Side-chain replacements in a minibinder against a transmembrane protein 256 homolog

The target was a transmembrane protein 256 homolog from Neoptera, or possibly one domain of it. Its binding site consisted mostly of helices, with a short stretch of loop, and the binder was a 73-residue helical miniprotein. All structures were computer models, and every effect on binding was predicted from them rather than measured.

Target sequence: MELSVYYVALVYSRHRTLTQLPPPIIIKMPLWELAQEAGPFVRLAGLSGAAAVVLGAMGAHRTFPEPETKEDLRKIFDTANRFHFLHTLALVTVPLCRRPAIAGAFFVTGMGLFCGTCYYHAFTGDRSLRRLTPIGGSCLILGWLAMVL

Starting binder sequence: SIEIDRLEKESKILIEAAEKLEKFIKEKAKNKKDGDDDADSAIIMATIIEFALEAQLEEDLARLERLIAAENQ

Structure prediction before any mutation:
């Protein structure tokens, strides 16, 4: 079963059922409703921030292994941890943009692919996942661009 | 309402874009040769974009449900 056909059918079914209902009312969105819509992104940012602190502490007490190449694993870790914190904070602001789910998805996926592969490389010395790092970087860029749109 | 109409139009655009990406992913995967790193990267990126579009669709649907329910009170 095609995923896109399922989504089309689901959206149309919900739309038709709901739009046959009584006439519209005027809705004012109070601050507490905006806070509720922001909650999932804030919760994700909180989890990501806690992970960034824990990983930062692990890196501060660690002697990094000798790499297979002449790469400075400490520098790779520091970049990953810095990007991790910065984009965690960006994720907190995502609810303010027009399409928060798109921006949030790119930031979360980008942090996973960019920061995660850098952490893996730094902690293990194994660079087998580094191909995914630029894909993650592209996701982070798309996340920032999605905030503009 | 204007907001309901806007969300319905956006949902249709997102569905159409996700369908095009799904077709692209399937064709690229079918025609891919082993060790084709460029094809692998394109498939991964297209999959991430489709995931992002689907996440926004779920959010738009939830907003539509709330707006329509509020009109019925």
């Amino acid at each position: 079963m095609e995923l896109s056909v399922y989504y089309v059918a689901l959206v149309y079914s919900r739309h038709r059922t709901l739009t046959q209902l009584p006439p519209p009312i005027i809705i004012k969105m109070p601050l507490w409703e905006l806070a509720q819509e922001a909650g999932p992104f804030v919760r994700l940012a909180g989890l990501s921030g806690a992970a960034a602190v824990v990983l930062g502490a692990m890196g501060a007490h660690r002697t990094f292994p000798e790499p297979e190449t002449k790469e400075d694993l400490r520098k790779i870790f520091d970049t990953a941890n810095r990007f991790h914190f910065l984009h965690t904070l960006a994720l907190v602001t995502v609810p303010l943009c027009r399409r928060p789910a798109i921006a949030g998805a790119f930031f979360v996926t980008g942090m996973g692919l960019f920061c995660g592969t850098c952490y893996y490389h730094a902690f293990t010395g194994d660079r087998s996942l580094r191909r995914l790092t630029p894909i993650g970087g592209s996701c982070l860029i798309l996340g920032w661009l999605a905030m503009v749109l | 309402s204007i907001e309901i109409d806007r969300l319905e139009k956006e949902s249709k655009i997102l569905i159409e874009a996700a369908e095009k990406l799904e077709k692209f992913i399937k064709e690229k995967a079918k025609n891919k040769k082993d060790g084709d790193d460029d094809a692998d990267s394109a498939i991964i990126m297209a999959t991430i974009i489709e995931f992002a579009l689907e996440a926004q669709l779920e959010e738009d649907l939830a907003r539509l449900e709330r707006l329509i329910a509020a009109e019925n009170q």

In the starting model, the binder's second helix lay along target residues A101, I102, A105, F106, T109, I135 and C139, with salt bridges at the margins. Each step altered the best design so far and was compared with it.

Once I44M was made, the binder was predicted to grip the target more loosely than the starting design did. Binder I44 had rested against target I135, whereas the variant could not be placed reliably. A compact, branched side chain may have suited this spot better than flexible methionine. The replacement was discarded.

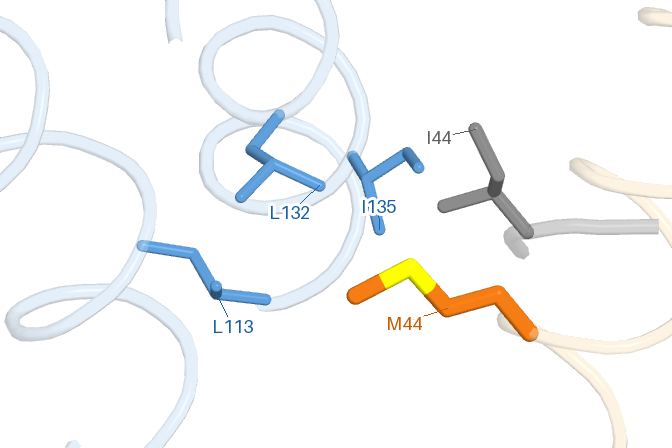
I44M near target L113, L132 and I135, with the old side chain in gray, the new one in orange and target residues in blue. Dashes in these pictures mark polar contacts in a single prediction; the text counts only contacts that most of the models share.

The A52L variant seemed, in the models, to bind far less strongly than the best design so far. Binder A52 had sat against target F106, and with leucine no dependable binding arrangement emerged. There was probably little room beyond a methyl group, and alanine was kept.

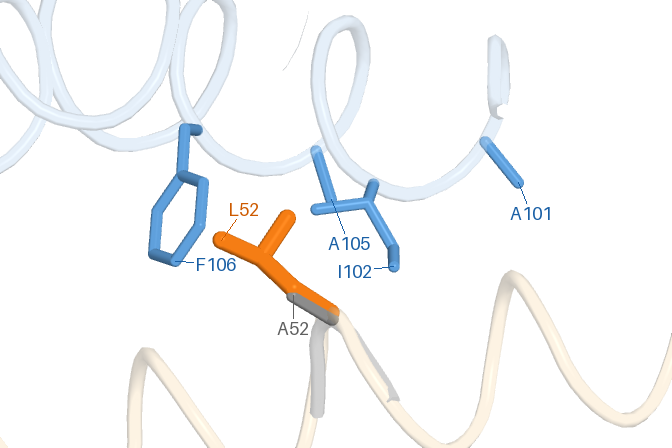
A52L laid onto the earlier design's pose, with target A101, I102, A105 and F106.

Predicted binding by the D40Q variant trailed that of the best design so far. Binder D40 had only grazed target R131, yet the variant's position on the target became uncertain. Losing a negative charge near the arginine may have mattered despite the marginal contact. Aspartate stayed.

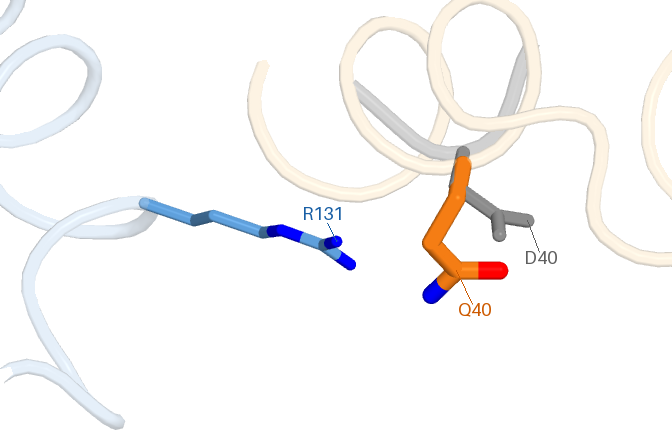
D40Q beside target R131.

E54K, the models suggested, rendered the binder more potent at binding the target. Binder E54 had lacked a stable partner, but lysine hydrogen-bonded to the backbone of target M1 and lay against target L3 and Y6. The binder also shifted, bringing its E8 against target L10 and R14 and its S11 against L10, and separating its R6 from the like-charged target R98. Lysine's long hydrocarbon stem and terminal donor plausibly helped engage the target's N-terminal segment. E54K was carried forward.

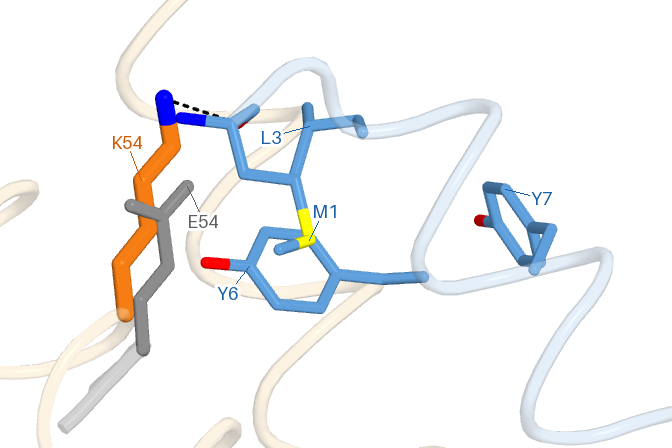
E54K with target M1, L3, Y6 and Y7.

E58L and L61I were evaluated together for their effect on binding, and the prediction was strongly unfavorable. Binder E58 had touched and hydrogen-bonded to target Y6, while binder L61 had contacted target Y6 and L10. The variant had no trustworthy pose. Leucine could not have supplied that hydrogen bond, but the two effects were not separable here, and both replacements were dropped.

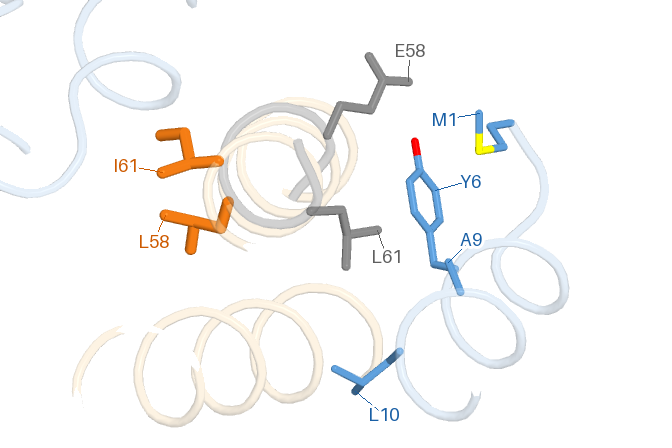
E58L and L61I laid onto the earlier design's pose, with target M1, Y6, A9 and L10.

With L57F, the binder was expected to hold the target more tightly than the best design so far. Binder L57 had touched target Y6, whereas phenylalanine found no consistent partner, so its own contacts did not explain the gain. Elsewhere, binder I48 gained contact with target T109, binder I15 exchanged target Y6 and Y7 for L3, and binder R6 approached target R99. The benefit may have been indirect. L57F joined E54K.

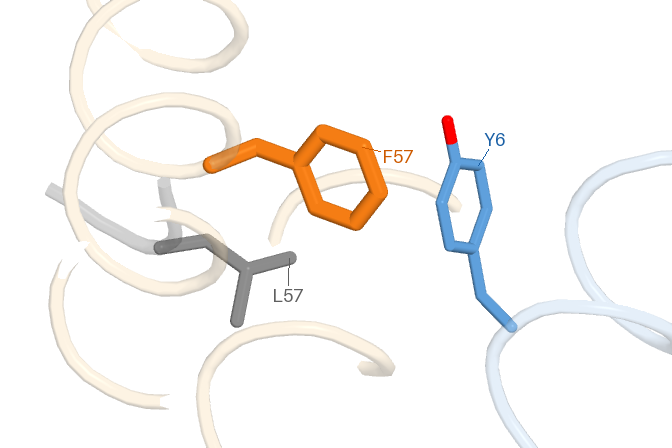
L57F beside target Y6.

L61I, now alone, appeared to lower predicted binding strength. Leucine had leaned on target Y6, and isoleucine lost that contact. Branching nearer the backbone may have changed the side chain's reach and suited the helix less well, which could also have contributed to the earlier paired result. Leucine was retained.

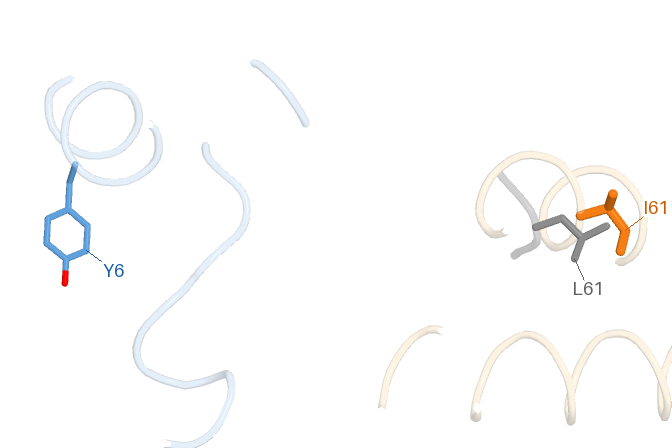
L61I beside target Y6.

Computed binding by the E8V variant resembled that of the best design so far. Binder E8 had formed a salt bridge with target R14, while valine met target Y12 in a shifted pose. Binder I4 reached target H15, and binder I15 moved from target L3 to S4 and V5. The new contacts may have offset the lost ones, suggesting that this edge could settle in more than one way. E8V was not adopted.

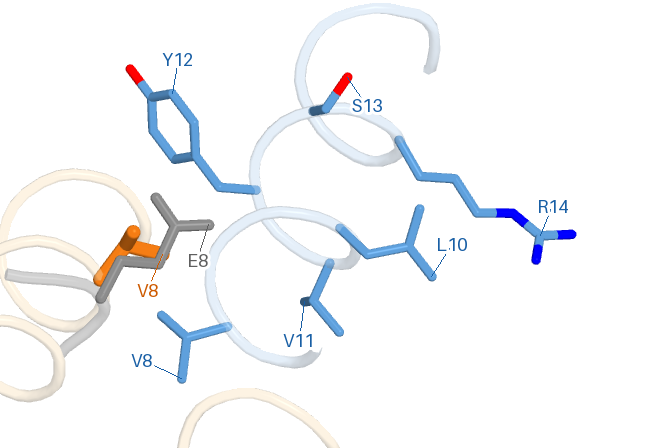
E8V with target V8, L10, V11, Y12, S13 and R14.

F51G was predicted to render the binder far less potent at binding. The ring of binder F51 had covered target A105 and T109. Glycine made no lasting contact, and the binder moved, picking up target V11, H15 and L18. These evidently did not compensate for removing a large nonpolar surface, and glycine may also have loosened the helix. Phenylalanine remained.

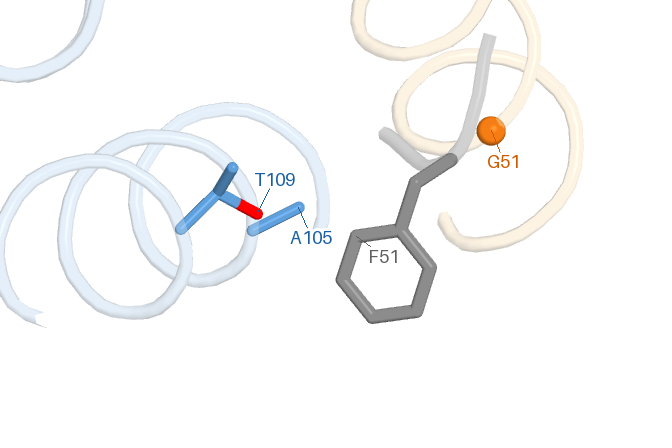
F51G with target A105 and T109.

E59Y and R63K were assessed as a pair, and the computed effect on binding was favorable. Binder E59 had contacted target P100 and A101 and hydrogen-bonded to the A101 backbone, but lay near the like-charged target E37. Tyrosine kept the packing and gave up the backbone bond for a hydrogen bond to E37. Binder R63 had touched P100 and formed a salt bridge with E37, which lysine only brushed, and binder E10 gained a salt bridge to target R98. Relief of charge repulsion was a plausible explanation, although neither replacement was tested alone. Both were carried forward.

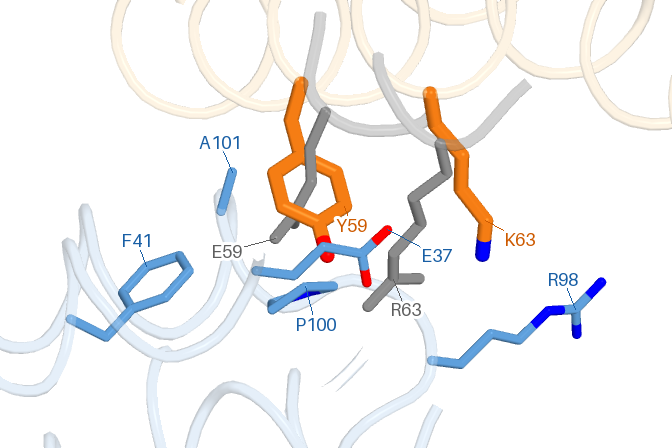
E59Y and R63K with target E37, F41, R98, P100 and A101.

After I48Y, the modelled grip was far looser than that of the best design so far. Binder I48 had nestled among target F106, T109 and C139, and the tyrosine variant could not be docked convincingly. A large ring with a polar tip probably fitted this mostly nonpolar site poorly. It was rejected.

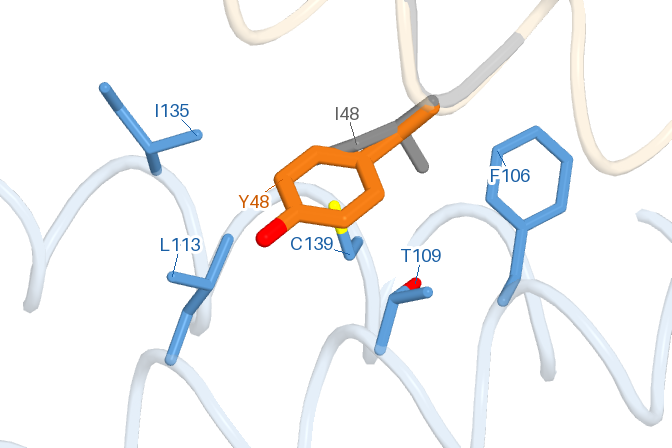
I48Y laid onto the earlier design's pose, with target F106, T109, L113, I135 and C139.

The variant with E10R and M45N seemed, by prediction, to bind much less strongly. Binder E10 had paired with target R98, whereas arginine hydrogen-bonded to the R98 backbone and brought positive charge near target R99. Binder M45 had lain against target C139, but the shorter, polar asparagine merely skimmed target I135. Binder I49 also lost target F106, and binder F51 lost target T109. Repulsion, poorer packing or both could have been responsible, and neither replacement was kept.

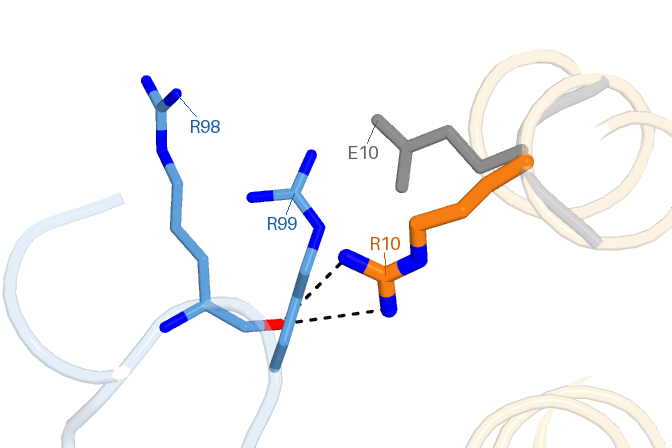
E10R with target R98 and R99, the old binder laid onto the new pose.

Expected binding by the L53E variant fell far behind that of the best design so far. Binder L53 had made only glancing contact with target I102, yet glutamate left the pose unresolved. So small a contact did not explain the loss, though a charge beside the nonpolar face may have been costly. Leucine stayed.

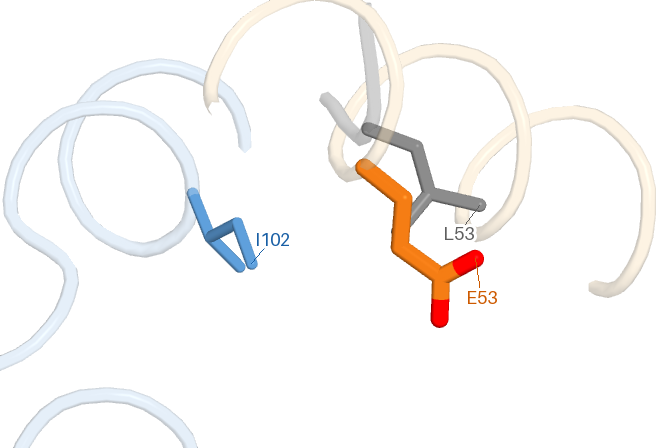
L53E beside target I102.

D37H, according to the models, made the binder less potent at binding. Binder D37 had rested against target R131, and histidine kept that contact while adding a hydrogen bond. The contacts alone therefore did not explain the decline, but aspartate's negative charge may have been worth more than the new bond. D37H was set aside.

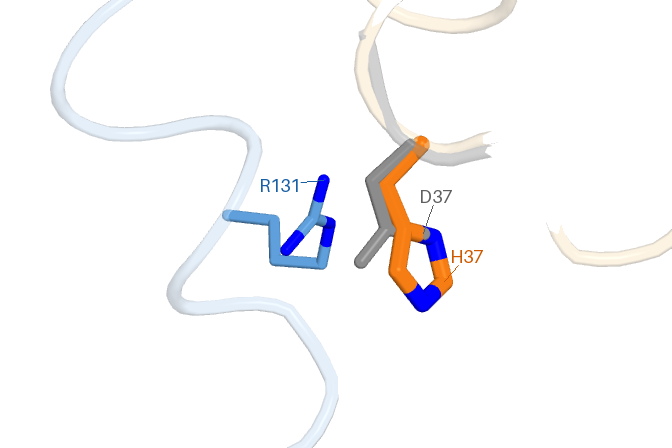
D37H with target R131, the old binder laid onto the new pose.

D40R and A55L were evaluated jointly, and the predicted effect was strongly unfavorable. Binder D40 had by then formed a salt bridge with target R131, which arginine turned into a meeting of like charges. Leucine at binder position 55 pressed on target A101, which alanine had scarcely reached, and binder F51 lost target T109. The charge reversal was consistent with the D40Q result, but crowding by leucine could not be excluded. Both were discarded.

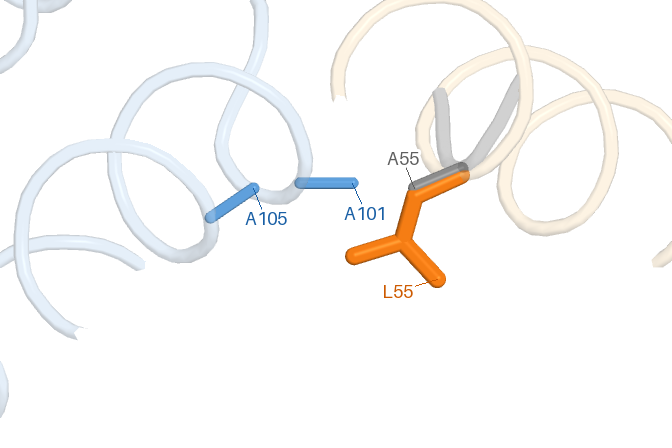
A55L with target A101 and A105, the old binder laid onto the new pose.

Once I48L and A55W were made, the binder was predicted to grip the target far more loosely. Leucine kept isoleucine's contacts with target T109 and C139 but lost target F106. Tryptophan spread across target F41, L44, A101 and A105, well beyond alanine's reach, and the pose shifted. The added bulk may have displaced the helix, or the lost F106 contact may have been decisive. Neither replacement was retained.

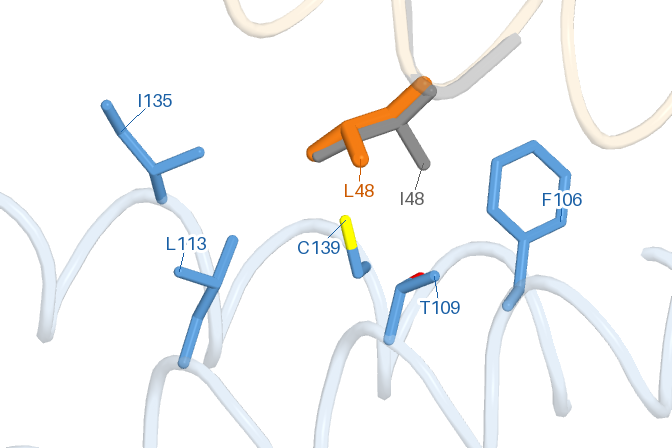
I48L with target F106, T109, L113, I135 and C139.

The best design overall carried E54K, L57F, E59Y and R63K. It was predicted to bind far better than the starting design, and its interface was modelled with confidence. K54 and F57 were not among its steady target contacts, so their contribution remained uncertain.

Final binder sequence: SIEIDRLEKESKILIEAAEKLEKFIKEKAKNKKDGDDDADSAIIMATIIEFALKAQFEYDLAKLERLIAAENQ

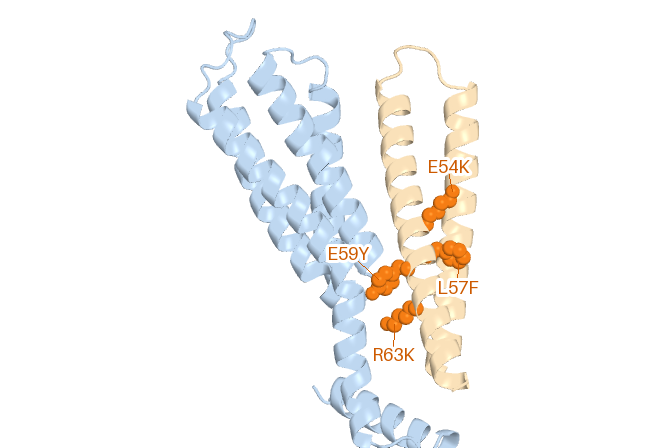
The whole final complex, with the target in pale blue, the binder in pale orange and side chains differing from the start as orange spheres.

The predictions favored a closely fitted nonpolar face on the binder's second helix: branched I44 against target I135, branched I48 among target F106, T109 and C139, aromatic F51 over target A105 and T109, and small A52 against F106. Binder M45, I49 and L53 bordered this face. Binder Q56, never varied, hydrogen-bonded to the backbone of target A101 and I102. At the margins, the favored design placed acidic D37 and D40 near target R131, E10 by target R98 and E71 by target R14, while its Y59 and R66 engaged target E37. It also kept lysine at 54, phenylalanine at 57, leucine at 61 and lysine at 63.

The predictions argued against enlarging binder positions 48 and 52, stripping the ring from 51, charging 53 or removing the acids near target R131. Bulk at 55, a polar residue at 45 and a positive charge at 10 were also suspect, although each was tested only alongside another replacement.